The target was glutamate–tRNA ligase from Alphaproteobacteria, possibly just one domain of it. The site, a patch of helices and adjoining loops, was approached with an antibody Fv.

Target sequence: MTPVIEDAAFAAAALELLPETIDADAWSAWTSAVKDKTGAKGKGLFMPLRLILTGQAHGPDMAAMIPLIGRERMIQRLKGETA

Starting antibody: VH: DVQLQESGPSLVKPSQTLSLTCSVTGDTSNIVAWSWIRKFPGNRLEYMGYVNDEGVTYYNPSLKSRISITRDTSKNQYYLDLNSVTTEDTATYYCANGLFEYWGQGTLVTVSA VL: DIVLTQSPATLSVTPGNSVSLSCRASQSIDTSLHWYQQKSHESPRLLIKAASTRESGIPSRFSGSGSGTDFTLSINSVETEDFGMYFCQQYWSLPFTFGGGTKLEIK

The site included the stretch from His58 to Arg73 and a loop from Thr21 to Ala24. Below, H: and L: mark the antibody's heavy and light chains, and unprefixed residues belong to the target. Numbering runs sequentially along each chain. All structures and binding effects were computed, and none was measured. Each step was compared with the baseline, the best design up to that point.

## Step 1: H:Val32Thr

With H:Val32Thr, predicted affinity stayed about where it was. In CDR-H1, valine had grazed Pro67 through Gly70, whereas the similarly sized but polar threonine grazed only Pro67 and Gly70. H:Leu99 gained contact with Arg73 while L:Leu94 lost Ala64, perhaps an even trade. The swap was not kept.

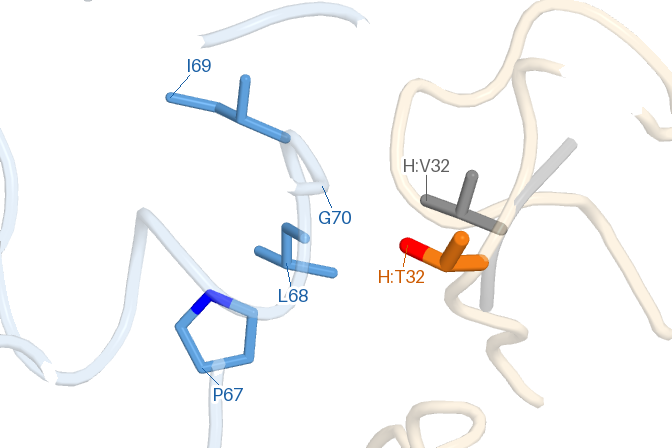
H:Val32Thr beside Pro67 through Gly70, with the old side chain gray, the new one orange and target residues blue. These views use one predicted model apiece and draw its polar contacts as dashes; some don't hold up in repeat predictions, and the text doesn't count them.

## Step 2: H:Asn30Arg, H:Leu99Pro, L:Asp30Ile, L:Leu94Phe

Together, these swaps were predicted to hurt binding and were dropped. Previously, the H:Asn30 backbone had hydrogen-bonded to Arg73 and L:Leu94 had rested against Ala64, while H:Leu99 and L:Asp30 made only glancing contacts. The variant could not be placed reliably, and no single swap could be blamed.

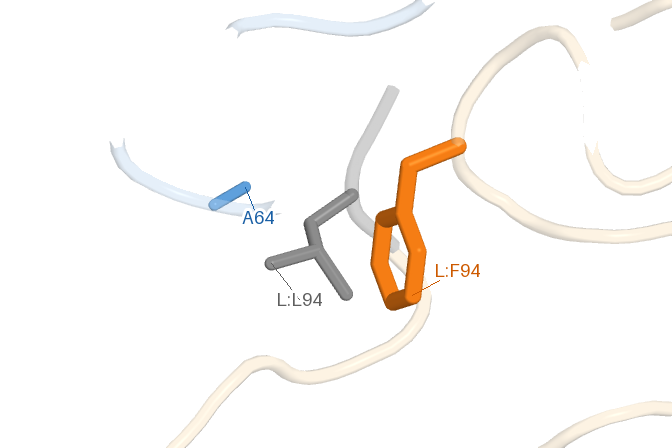
L:Leu94Phe near Ala64.

## Step 3: L:Tyr91Phe

For L:Tyr91Phe, the computed verdict was improved binding, making this the new baseline. The CDR-L3 tyrosine had brushed Pro60 and Met65, and phenylalanine brushed Gln56 and Pro60. L:Leu94 moved from Ala64 to Pro60, H:Leu99 settled against Arg73, and L:Trp92 lost Gly59. Removing the hydroxyl may have suited the ring's largely nonpolar surroundings.

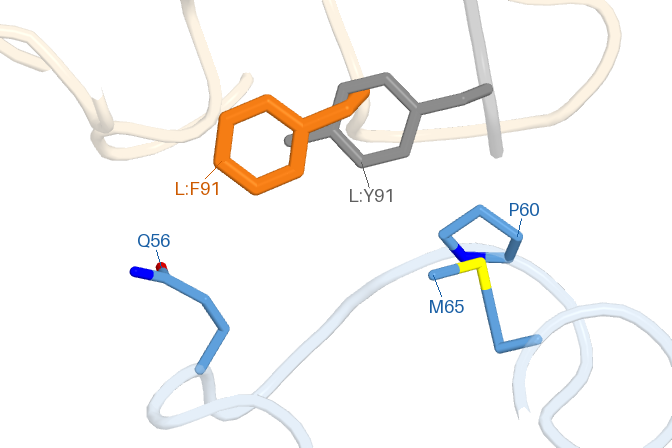
L:Tyr91Phe with Gln56, Pro60 and Met65.

## Step 4: H:Asn52Tyr

Once H:Asn52Tyr was made, the modelled interaction was severely undermined, and the baseline stood. This CDR-H2 asparagine had hydrogen-bonded to the Ile22 backbone and lain against Pro67. Tyrosine yielded no trustworthy complex, probably because its ring could not fit where a compact amide had.

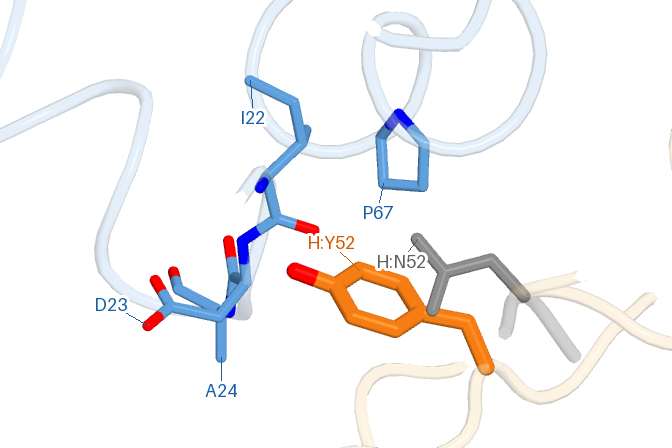
H:Asn52Tyr near Ile22, Asp23, Ala24 and Pro67.

## Step 5: H:Gly98Arg

The H:Gly98Arg mutant was expected to bind far less avidly than the baseline and was discarded. Glycine, in CDR-H3, had just reached Leu68, and the arginine variant had no dependable placement. A long, charged side chain plausibly found no room beside that hydrophobic residue.

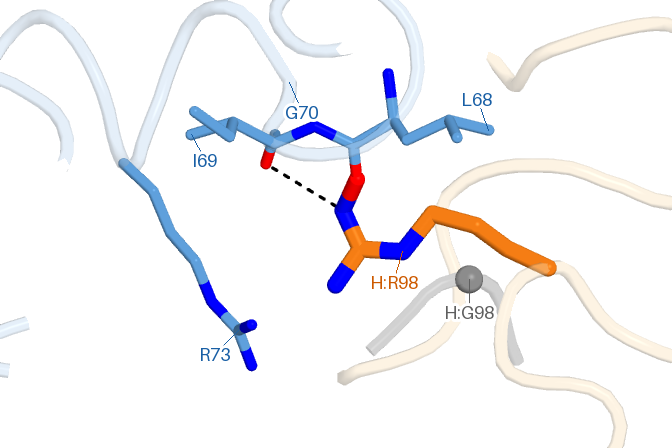
H:Gly98Arg near Leu68, Ile69, Gly70 and Arg73.

## Step 6: H:Asn52Ile, H:Glu54Val, H:Glu101Asp, L:Asp30Gln

With these swaps, predicted affinity fell sharply, and none was kept. H:Asn52 had bonded to the Ile22 backbone, H:Glu54 had leaned on Thr21 and Ile22, and H:Glu101 had formed a salt bridge with Arg73. L:Asp30 had lacked a steady partner. No convincing complex emerged. Isoleucine lacks the amide and aspartate has a shorter reach, but their effects could not be separated.

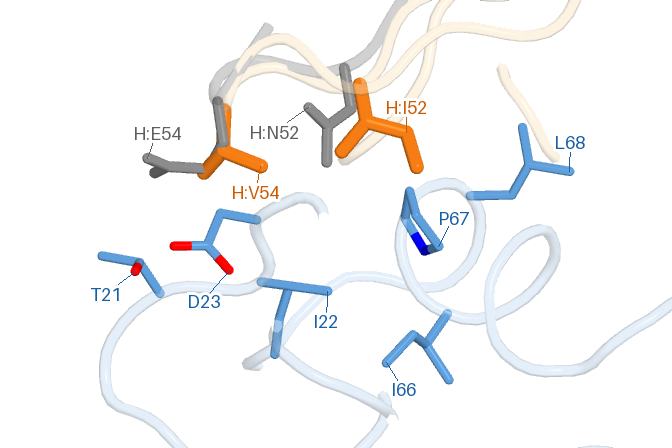
H:Glu54Val and H:Asn52Ile near Thr21, Ile22 and Pro67, with the variant overlaid on the earlier pose.

## Step 7: H:Asn30Ser

The H:Asn30Ser change was computed to be roughly neutral for binding, leaving the baseline in place. Asparagine had only skimmed Glu72 and Arg73, and the shorter serine made no lasting contact. This CDR-H1 side chain apparently contributed little.

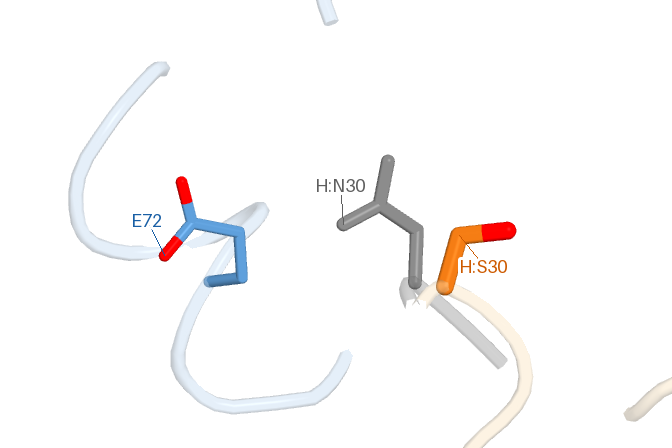
H:Asn30Ser near Glu72.

## Step 8: H:Glu101Arg

For H:Glu101Arg, the prediction was greatly weakened binding, so the swap was rejected. The CDR-H3 glutamate had paired with Arg73, whereas the variant could not be positioned with confidence. Reversing the charge probably turned attraction into repulsion.

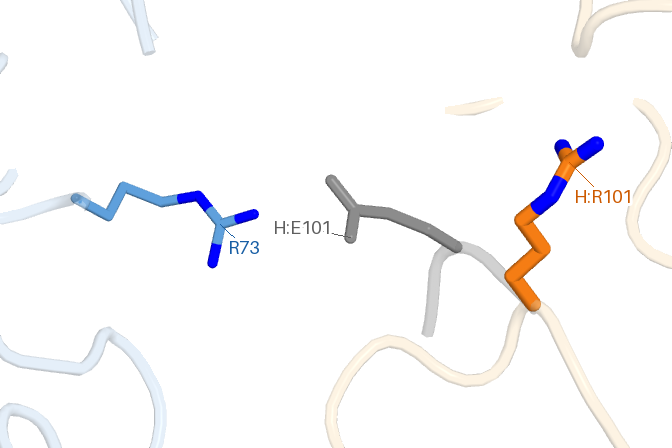
H:Glu101Arg near Arg73.

## Step 9: H:Leu99Phe

Once H:Leu99Phe was made, the predicted interaction was weakened, and leucine was retained. It had rested against Leu68 and Arg73, while phenylalanine met Met65 and Leu68 in a shifted pose. H:Asn30 and H:Glu54 gained hydrogen bonds to Arg73 and the Arg71 backbone, respectively. However, H:Tyr50 lost its bond to the Ala64 backbone, and H:Asn52 lost both Ile22 and Pro67. The larger ring seemed to unseat CDR-H2.

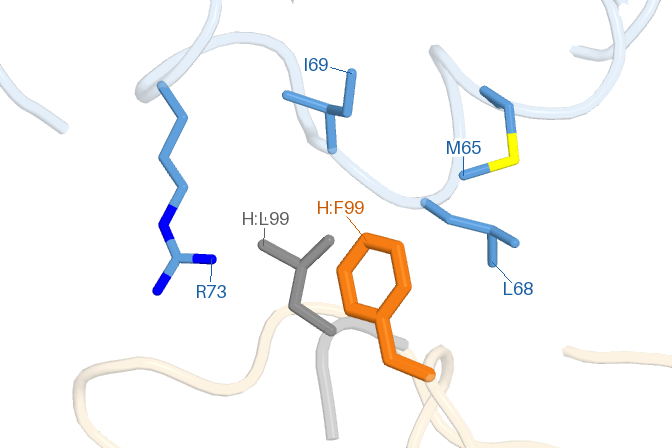
H:Leu99Phe with Met65, Leu68, Ile69 and Arg73.

## Step 10: L:Ser32Arg

The L:Ser32Arg mutant was expected to bind less avidly and was set aside. Serine, in CDR-L1, had grazed Gln56. Arginine lay against it and hydrogen-bonded to the Thr54 backbone, while CDR-L3 gained contacts with Gly59, Ala64 and Met65. Yet L:Leu94 left Pro60 and H:Asn52 lost its bond to Ile22, losses that may have outweighed the gains.

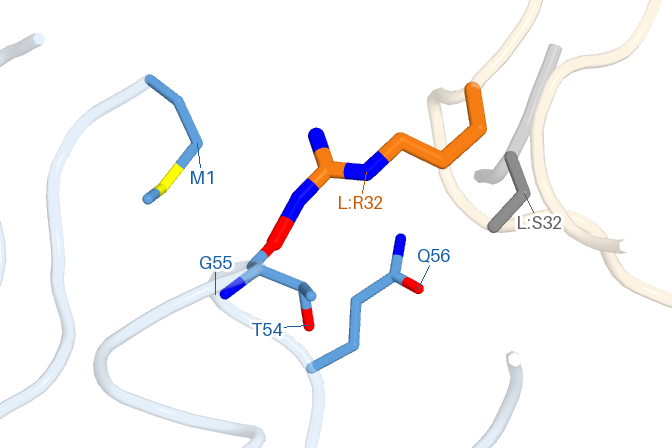
L:Ser32Arg with Thr54, Gly55 and Gln56.

## Step 11: H:Val32Thr

With H:Val32Thr, now made alongside L:Phe91, predicted affinity rose, and the variant became the baseline. As before, threonine kept light contact with Pro67 and Gly70 and gave up valine's contact with Leu68 and Ile69. The contacts did not explain the gain, or why it differed from step 1.

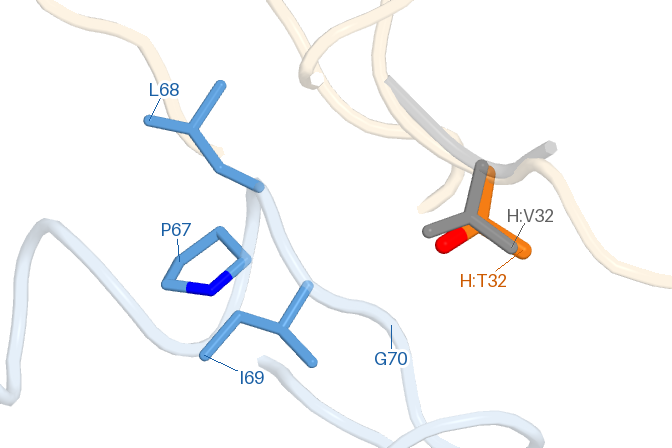
H:Val32Thr beside Pro67, Leu68, Ile69 and Gly70.

## Step 12: H:Asp53Asn, H:Phe100Leu, L:Glu55Val, L:Trp92Tyr

This combination was predicted to help binding and was carried forward whole. Only L:92 steadily contacted the target: tryptophan had lain against His58, whereas tyrosine covered Pro60 and Asp61 and made a backbone-to-backbone hydrogen bond with Asp61.

The pose shifted. H:Thr32 bonded to the Leu68 backbone, H:Asn52 switched its backbone partner from Ile22 to Pro67, and H:Glu54 met Gly70. H:Ala33 loosened from Leu68, and H:Tyr50 lost its Ala64 bond. The smaller aromatic may have allowed better seating, but no swap could be credited alone.

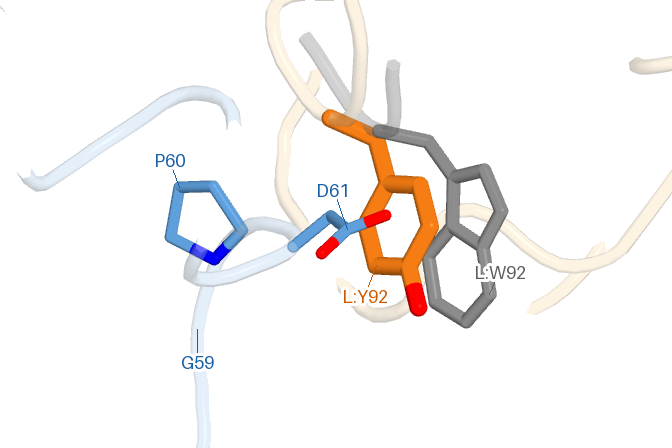
L:Trp92Tyr with Gly59, Pro60 and Asp61, with the old binder overlaid on the new pose.

## Step 13: H:Ala33Asp

For H:Ala33Asp, the computed verdict was much weaker binding, and alanine stayed. It had lightly touched Leu68 from CDR-H1, and the aspartate variant gave no credible complex. A larger, charged group was probably hard to accommodate against that leucine.

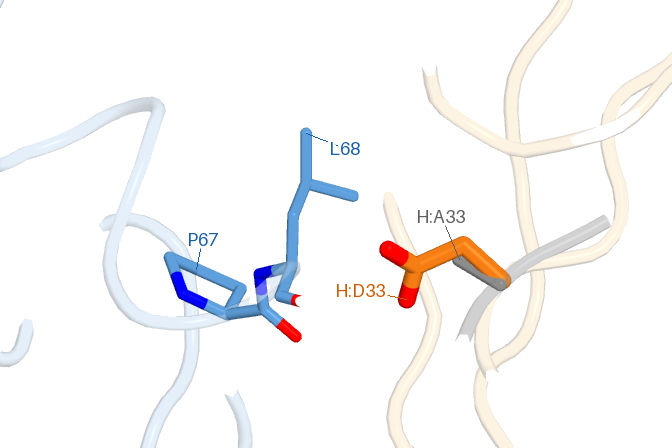
H:Ala33Asp near Pro67 and Leu68, with the variant overlaid on the earlier pose.

## Step 14: H:Ala33Met

Once H:Ala33Met was made, the modelled interaction was badly undermined, and the baseline held. Where alanine had grazed Leu68, methionine pressed against Pro67 and Leu68, but H:Tyr50 lost its own Leu68 contact. Since charged and hydrophobic replacements both fared poorly, size was the likely constraint.

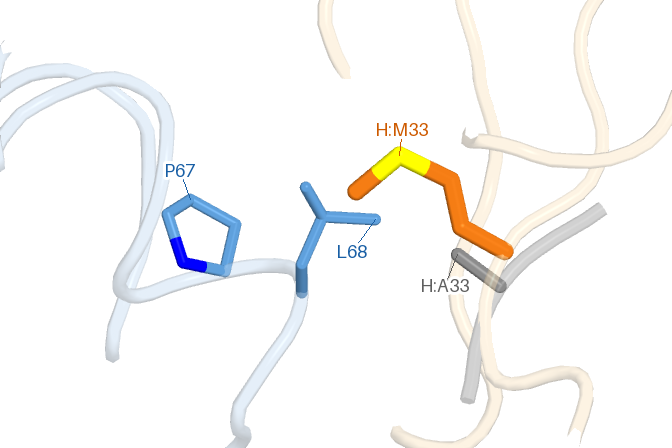
H:Ala33Met with Pro67 and Leu68.

## Step 15: H:Asn52Glu, H:Gly98Glu, H:Leu99Phe, L:Ser32Arg

This mutant was expected to bind far less avidly and was not kept. H:Asn52 had bonded to the Pro67 backbone, H:Gly98 and H:Leu99 had bordered Leu68, and L:Ser32 had brushed Gly59 and Pro60. No reliable arrangement was found afterward. Glutamate could not replace asparagine as a hydrogen-bond donor, though H:Leu99Phe and L:Ser32Arg had also each been unfavorable alone.

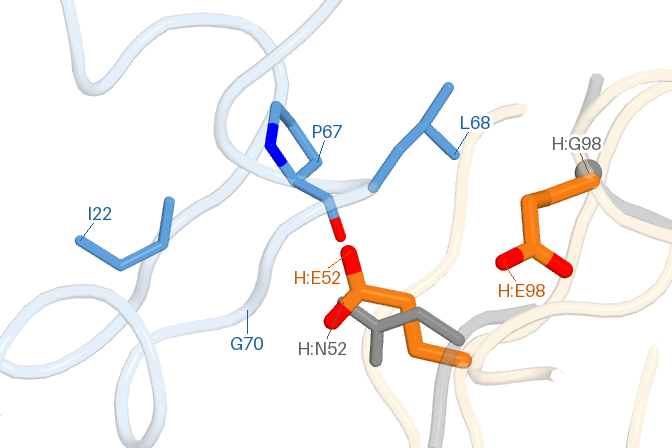
H:Asn52Glu and H:Gly98Glu near Ile22, Pro67, Leu68 and Gly70, with the variant overlaid on the earlier pose.

## The resulting design and its interface

The best design came from step 12 and carried H:Val32Thr, H:Asp53Asn, H:Phe100Leu, L:Glu55Val, L:Tyr91Phe and L:Trp92Tyr. It was predicted to bind far better than the start, with a confidently modelled interface.

Final antibody: VH: DVQLQESGPSLVKPSQTLSLTCSVTGDTSNITAWSWIRKFPGNRLEYMGYVNNEGVTYYNPSLKSRISITRDTSKNQYYLDLNSVTTEDTATYYCANGLLEYWGQGTLVTVSA VL: DIVLTQSPATLSVTPGNSVSLSCRASQSIDTSLHWYQQKSHESPRLLIKAASTRVSGIPSRFSGSGSGTDFTLSINSVETEDFGMYFCQQFYSLPFTFGGGTKLEIK

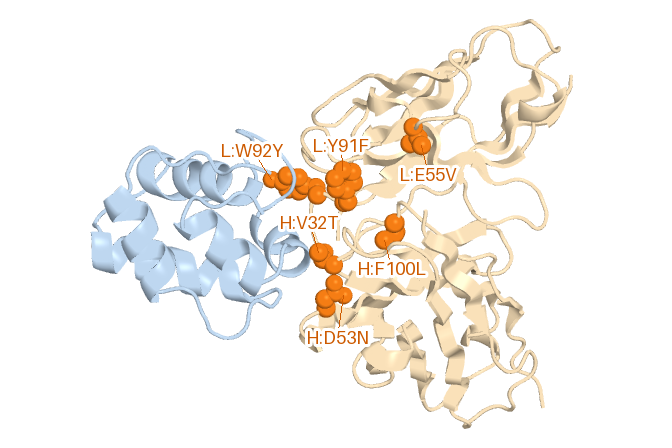
The whole final complex, with the target pale blue, the binder pale orange and side chains differing from the start as orange spheres.

The predictions favored close, uncrowded cover of Pro67 and Leu68, with aromatic H:Tyr50, aliphatic H:Leu99, and minimal residues at H:33 and H:98. Compact polar side chains, H:Thr32 and H:Asn52, bonded to the backbone there. H:Glu54 engaged Gly70 through Glu72, H:Val56 met Asp23, and the H:Ser29 backbone bonded to Arg73. Glutamate was preferred to arginine at H:101, although its salt bridge was seen only in earlier poses.

On the light chain, the predictions favored aromatic L:Phe91 and L:Tyr92 over Pro60, with L:Leu94 against Ala64 and L:Asp30 bonding to the Gly59 backbone. They argued against bulk at H:33, H:52, H:98 and H:99, charge beside Leu68, and arginine at H:101 or L:32, even where a larger side chain added contacts.